The target is the [ribosomal protein bS18]-alanine N-acetyltransferase of [Eubacterium] infirmum.

Target sequence: MIIRAAEQMDIDAIVRVENACFSTPWSIDAIKHEICENKLADFMIACDEENNIIGYIGIWTLLDECQINRIAVMPEKRKIGIGKTILNHVIELTRDMGVKSWYLEVRESNTAAQALYRNAGFSSVGTRKNYYINPVEDAVLMSLEEADA

Starting minibinder: MRRELIRWIFSAYQRSQQGSNDEPINEGAKLFKEDPEAVKAFLDELISKGTPEFIELVEKTVNKIQ

All structures and binding effects described here are predictions, not measurements.

What does R3L/E45W/F54W do to the starting design, our first reference?

Result: The trio is predicted to diminish binding. Neither design has a reliable placement on the target, so contacts cannot explain the difference.

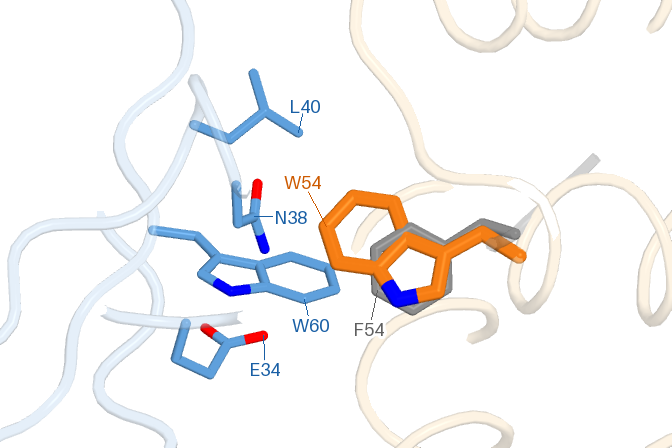
F54W near target Asn38, Leu40 and Trp60, with the old binder overlaid on the new pose (old side chain gray, new orange, target residues blue). Here and below, any dashes link polar atoms that lie close in one sampled model; only those that persist from model to model count as bonds in the text.

How does Y13F/Q17K, in the binder's first helix, compare?

Result: Predicted binding is about unchanged. Both new side chains lie against target Trp60, and binder Lys17 forms a salt bridge with target Glu34, but these contacts bring no clear advantage. The start remains the reference.

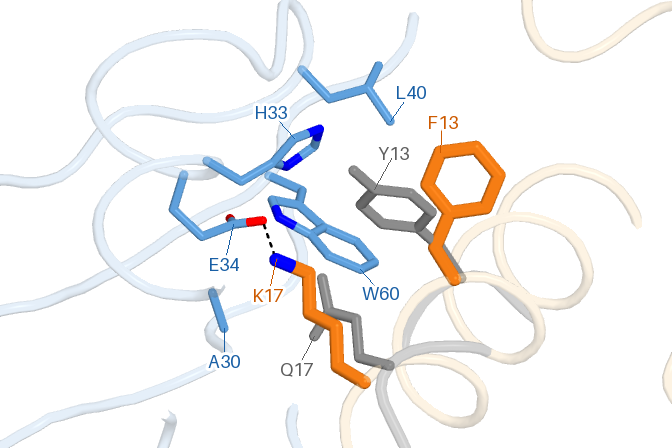
Y13F/Q17K near target Glu34 and Trp60, with the old binder overlaid on the new pose.

What about R3M/R7K/E45D?

Result: These mutations are predicted to diminish binding. The binder still has no dependable pose from which to read a cause.

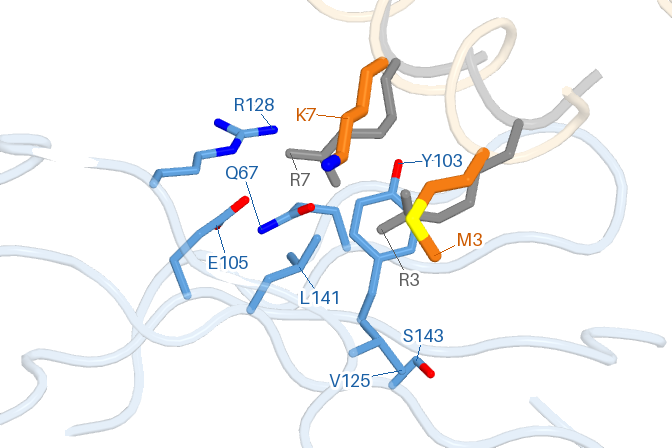
R3M/R7K near target Gln67, Tyr103 and Glu105.

What happens when S11H accompanies F54W?

Result: The pair is predicted to boost binding greatly and becomes the reference. A defined pose emerges. Binder His11, in the first helix, rests against target Arg128 and hydrogen-bonds to it. Binder Trp54, in the fourth, covers target Leu40, Trp60, Thr61 and Leu62 and hydrogen-bonds to the Thr61 backbone. The larger rings plausibly provide two anchors, although the first round shows that F54W does not help in every combination.

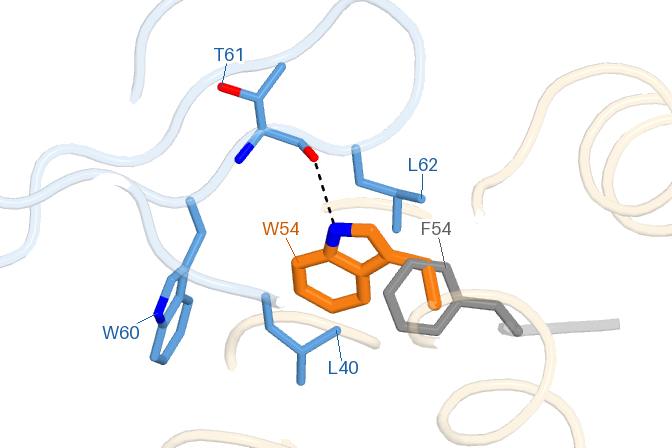
F54W with target Leu40, Trp60, Thr61 and Leu62.

From this reference, where does F10H/E45R lead?

Result: It is predicted to diminish binding sharply, and the pose becomes uncertain. Binder Phe10 had nestled against target Trp60, Leu62, Glu65 and Gln67, and binder Glu45 against target Leu63. A smaller, more polar ring may suit the partly hydrophobic site at position 10 poorly, but the two effects cannot be separated.

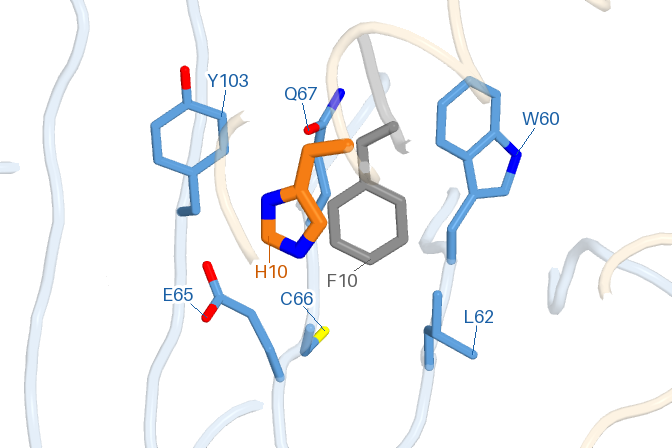
F10H near target Trp60, Leu62 and Gln67, with the variant overlaid on the earlier pose.

How do two lysines, R15K/E45K, fare?

Result: They are predicted to diminish binding. Binder Lys15 only grazes target Tyr131, where arginine lay against it, while binder Lys45 keeps the contact with target Leu63. Arginine's flat guanidinium group may suit the aromatic ring better, though contacts also shift elsewhere.

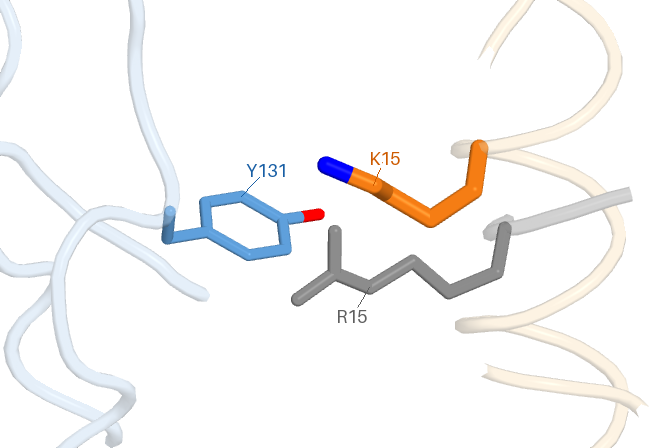
R15K beside target Tyr131.

What follows from the hydrophobic swaps I9L/F42V?

Result: This pair is predicted to boost binding and is carried forward. Binder Ile9 had pressed on target Leu62, and binder Phe42 on target Leu63, yet their replacements only brush these leucines. Meanwhile binder Arg2 reaches target Leu63, binder Glu45 reaches target Leu62, and binder Tyr13 moves its hydrogen bond from target Asn38 to His33. The benefit may come from the helices settling differently.

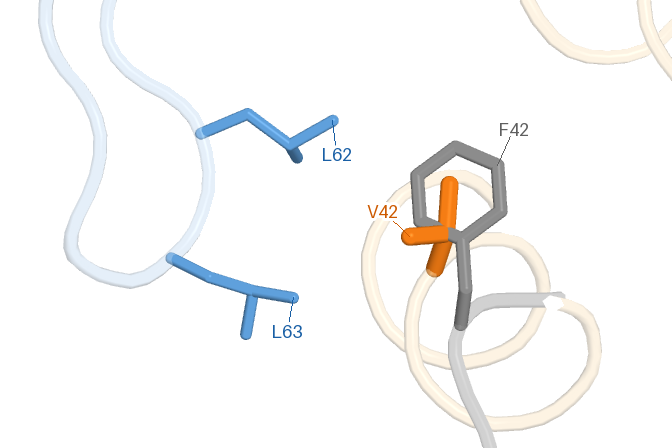
F42V near target Leu62 and Leu63, with the old binder overlaid on the new pose.

What is the effect of F10W/H11R/E45D?

Result: The combination is predicted to diminish binding greatly, leaving no reliable pose. Tryptophan may crowd the site of binder Phe10, arginine in place of binder His11 may repel target Arg128, and aspartate may be too short to cover target Leu62 and Leu63. Any of these could contribute.

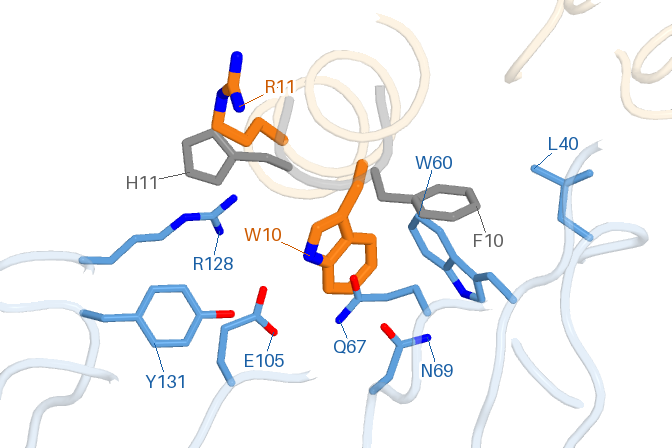
F10W/H11R near target Trp60, Gln67, Arg128 and Tyr131.

How about A41E/T51A, in the binder's third helix and the following loop?

Result: Together they are predicted to boost binding, giving a new reference. Binder Glu41 lies against target Leu63, which alanine scarcely reached, probably using the hydrocarbon part of its side chain. Binder Ala51 keeps threonine's contact with target Lys39 but releases Leu40. Either mutation could supply the gain.

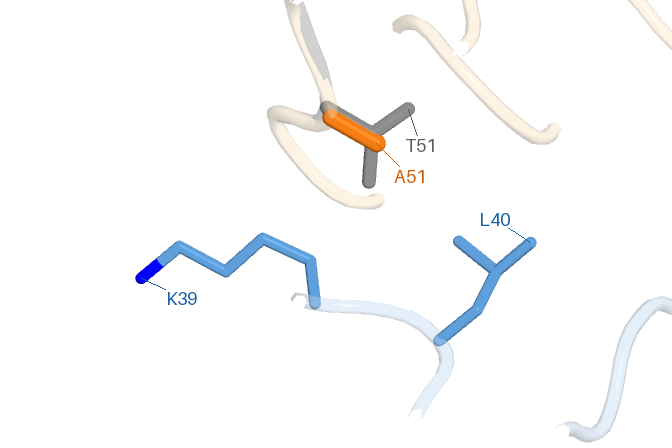
T51A beside target Lys39 and Leu40.

What does E45K/K49L change in the third helix?

Result: Predicted binding stays about level, and the reference stands. Binder Lys45 covers target Leu62 and Leu63 as glutamate did. Binder Leu49 trades lysine's packing on target Leu62 for glancing contacts with it, Lys39 and Leu40.

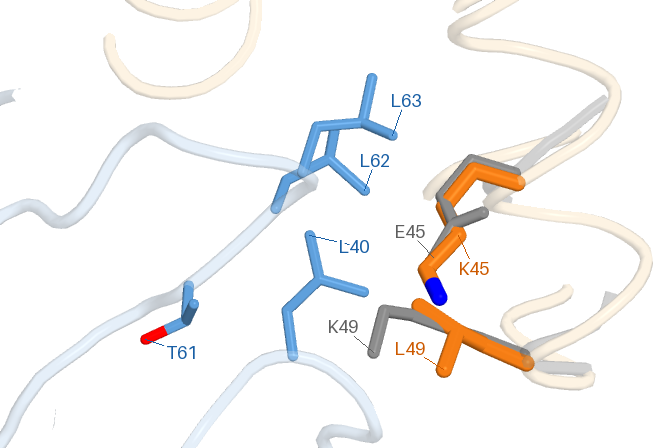
E45K/K49L near target Leu40, Leu62 and Leu63.

And E45K/S48E?

Result: Again the prediction hardly moves, so the pair is not kept. Binder position 48 makes no lasting target contact as either residue. Position 45 holds the same target leucines with either charge, suggesting that its packing matters more than its sign.

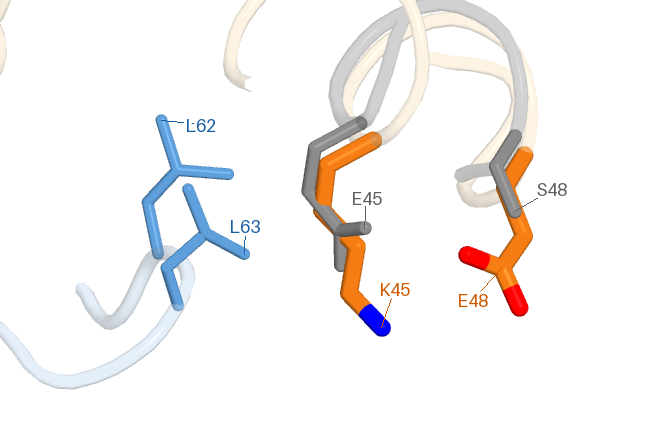
E45K/S48E with target Leu62 and Leu63.

How does the design respond to Y13W/V42K?

Result: These mutations are predicted to diminish binding severely, and the placement is no longer trustworthy. Binder Tyr13 had rested on target Trp60, where a larger ring may not fit. Lysine also puts a charge where binder Val42 skimmed target Leu62 and Leu63.

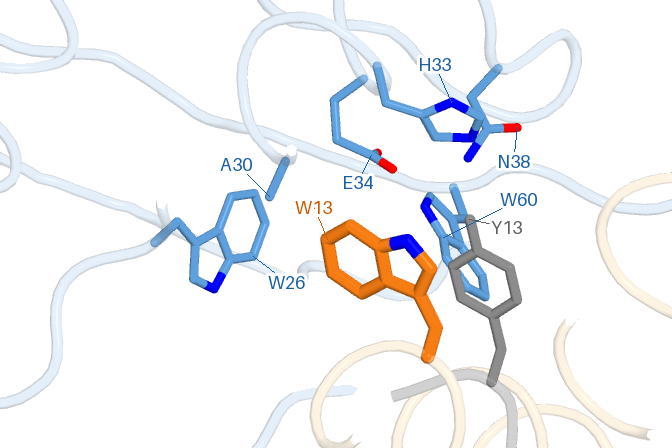
Y13W near target His33, Asn38 and Trp60.

What comes of R7P/L9D/F10D, all in the first helix?

Result: A large loss of binding is predicted, with no dependable pose. Binder Arg7 had formed salt bridges with target Glu65 and Glu145, hydrogen-bonded to Ser101 and leaned on Tyr103. Proline cannot do the same and tends to disrupt helices. The aspartates also replace hydrophobic side chains near target Leu62, so several causes are plausible.

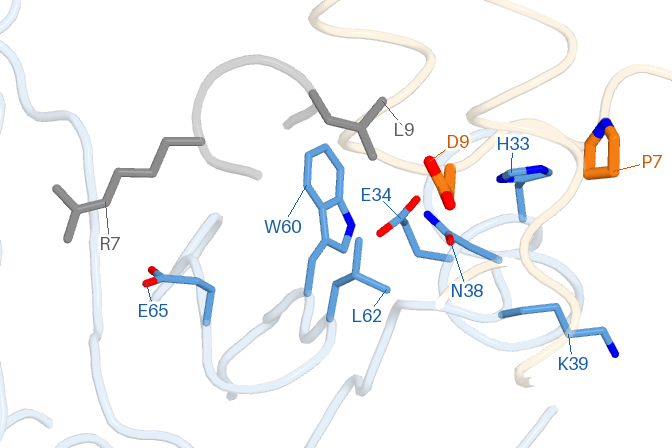
R7P/L9D near target Trp60, Leu62 and Glu65, with the variant overlaid on the earlier pose.

What does Q14R/E45K bring?

Result: Predicted binding is much the same, and the reference stays. Like glutamine, binder Arg14 touches target Trp60 and hydrogen-bonds to Asn69 and Tyr131. It exchanges a hydrogen bond to target Gln67 for a salt bridge with Glu105, while binder Lys45 preserves the leucine contacts.

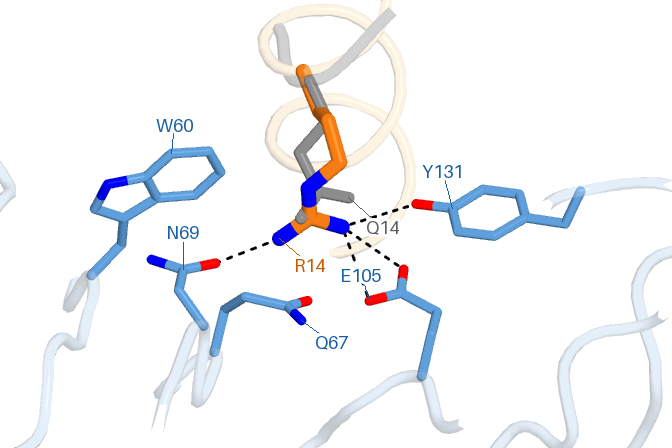
Q14R among target Trp60, Gln67, Asn69, Glu105 and Tyr131.

Where does R3P/K49S leave the design?

Result: It is predicted to diminish binding. Binder Arg3 had paired with target Glu65 and Glu145 and hydrogen-bonded to Ser101, whereas proline merely brushes Glu65. Binder Ser49 also loses lysine's contact with target Leu62. Both replacements seem too short to stand in for the originals.

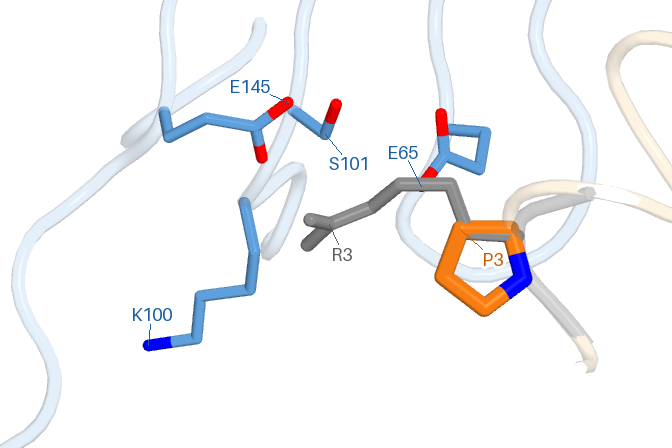
R3P near target Glu65, Ser101 and Glu145.

What happens with R3Y/L46D?

Result: The pair is predicted to diminish binding steeply, and the pose becomes unreliable. Tyrosine cannot make the salt bridges of binder Arg3, and aspartate introduces a charge where binder Leu46 met target Leu40 and Leu62. Both changes are likely to be costly.

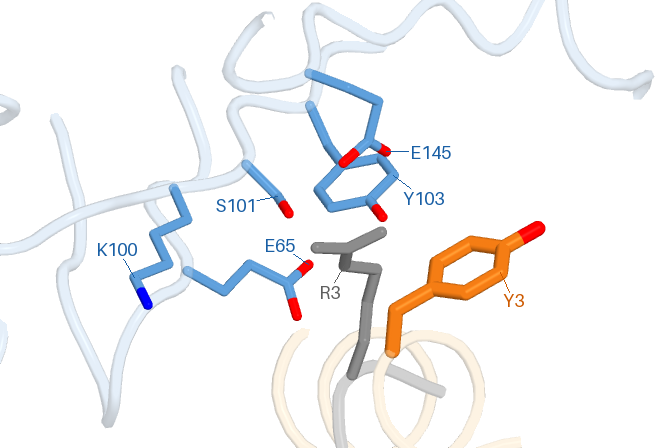
R3Y near target Glu65, Ser101 and Glu145.

How does K49L/A51I perform?

Result: It is predicted to diminish binding greatly. Binder Leu49 leaves target Leu62 and makes a backbone hydrogen bond to Lys39, while binder Ile51 touches target Lys39 and Leu40. Elsewhere, binder Leu46 loses target Leu40, and the hydrogen bonds from binder Glu53 to target His33 and binder Trp54 to target Asn38 disappear. Since K49L was tolerated alongside E45K, the bulkier residue at 51 is the likelier cause.

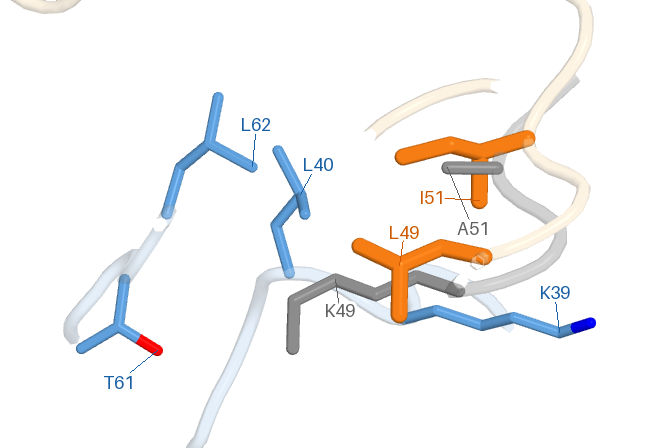
K49L/A51I near target Lys39, Leu40 and Leu62.

What does Q14R/K33R/I65A do?

Result: The trio is predicted to boost binding and becomes the reference. Binder Arg14 again replaces the hydrogen bond to target Gln67 with a salt bridge to Glu105. Binder positions 33 and 65 have no steady target contacts before or after. Because Q14R/E45K made little difference, the salt bridge cannot take sole credit, and the contacts leave the gain partly unexplained.

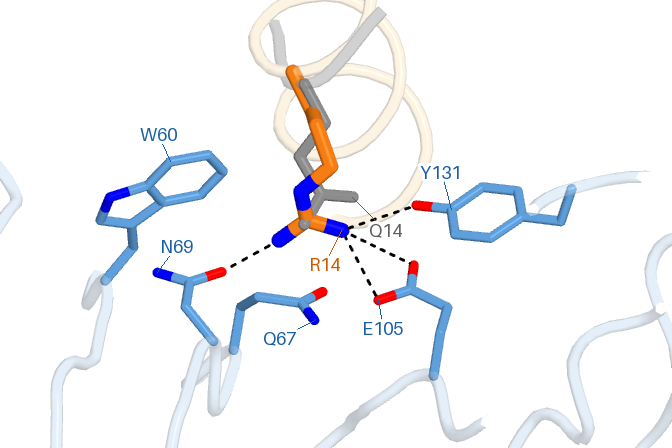
Q14R with target Trp60, Asn69, Glu105 and Tyr131.

And what of R7K/E41A/W54F?

Result: These mutations are predicted to diminish binding markedly. Binder Lys7 retains target Tyr103 and Glu145 but loses Glu65 and Ser101. Binder Ala41 hardly reaches target Leu63. Binder Phe54 keeps target Leu40 but gives up Trp60 and the hydrogen bond to Asn38, which needs the ring NH of tryptophan. All three losses may contribute.

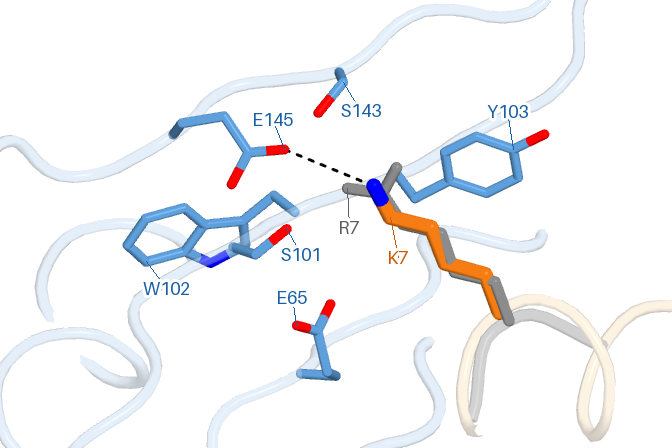
R7K near target Glu65, Ser101, Tyr103 and Glu145.

The best design overall therefore carries I9L/S11H/Q14R/K33R/A41E/F42V/T51A/F54W/I65A. It has a confidently modelled interface and is predicted to bind far better than the start.

Final sequence: MRRELIRWLFHAYRRSQQGSNDEPINEGAKLFREDPEAVKEVLDELISKGAPEWIELVEKTVNKAQ

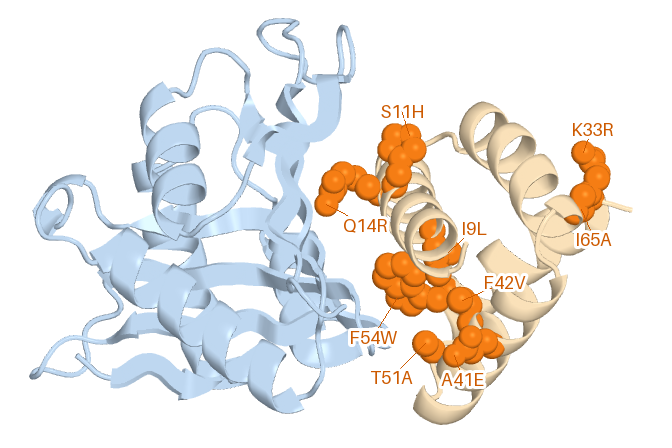
The final complex, with the target pale blue, the binder pale orange and side chains that differ from the start as orange spheres.

The predictions favor a binder that covers the target's hydrophobic Leu40, Trp60, Leu62 and Leu63. Binder Ile6, Phe10, Tyr13, Leu46 and Trp54 do much of this, helped by long side chains at 41, 45 and 49, with glutamate or lysine serving at 45. Around this patch, the favored design directs Arg3 and Arg7 at target Glu65 and Glu145, Arg2 at target Asp64, Arg14 at target Glu105, and His11 at target Arg128. Binder Tyr13 and Glu53 hydrogen-bond to target His33, and binder Trp54 to target Asn38.

Although the evidence comes from combined mutations, the predictions argue against replacing binder Arg3, Arg7, Phe10 or Trp54, putting proline in the first helix, enlarging position 13 or 51, or adding charge at 9, 42 or 46.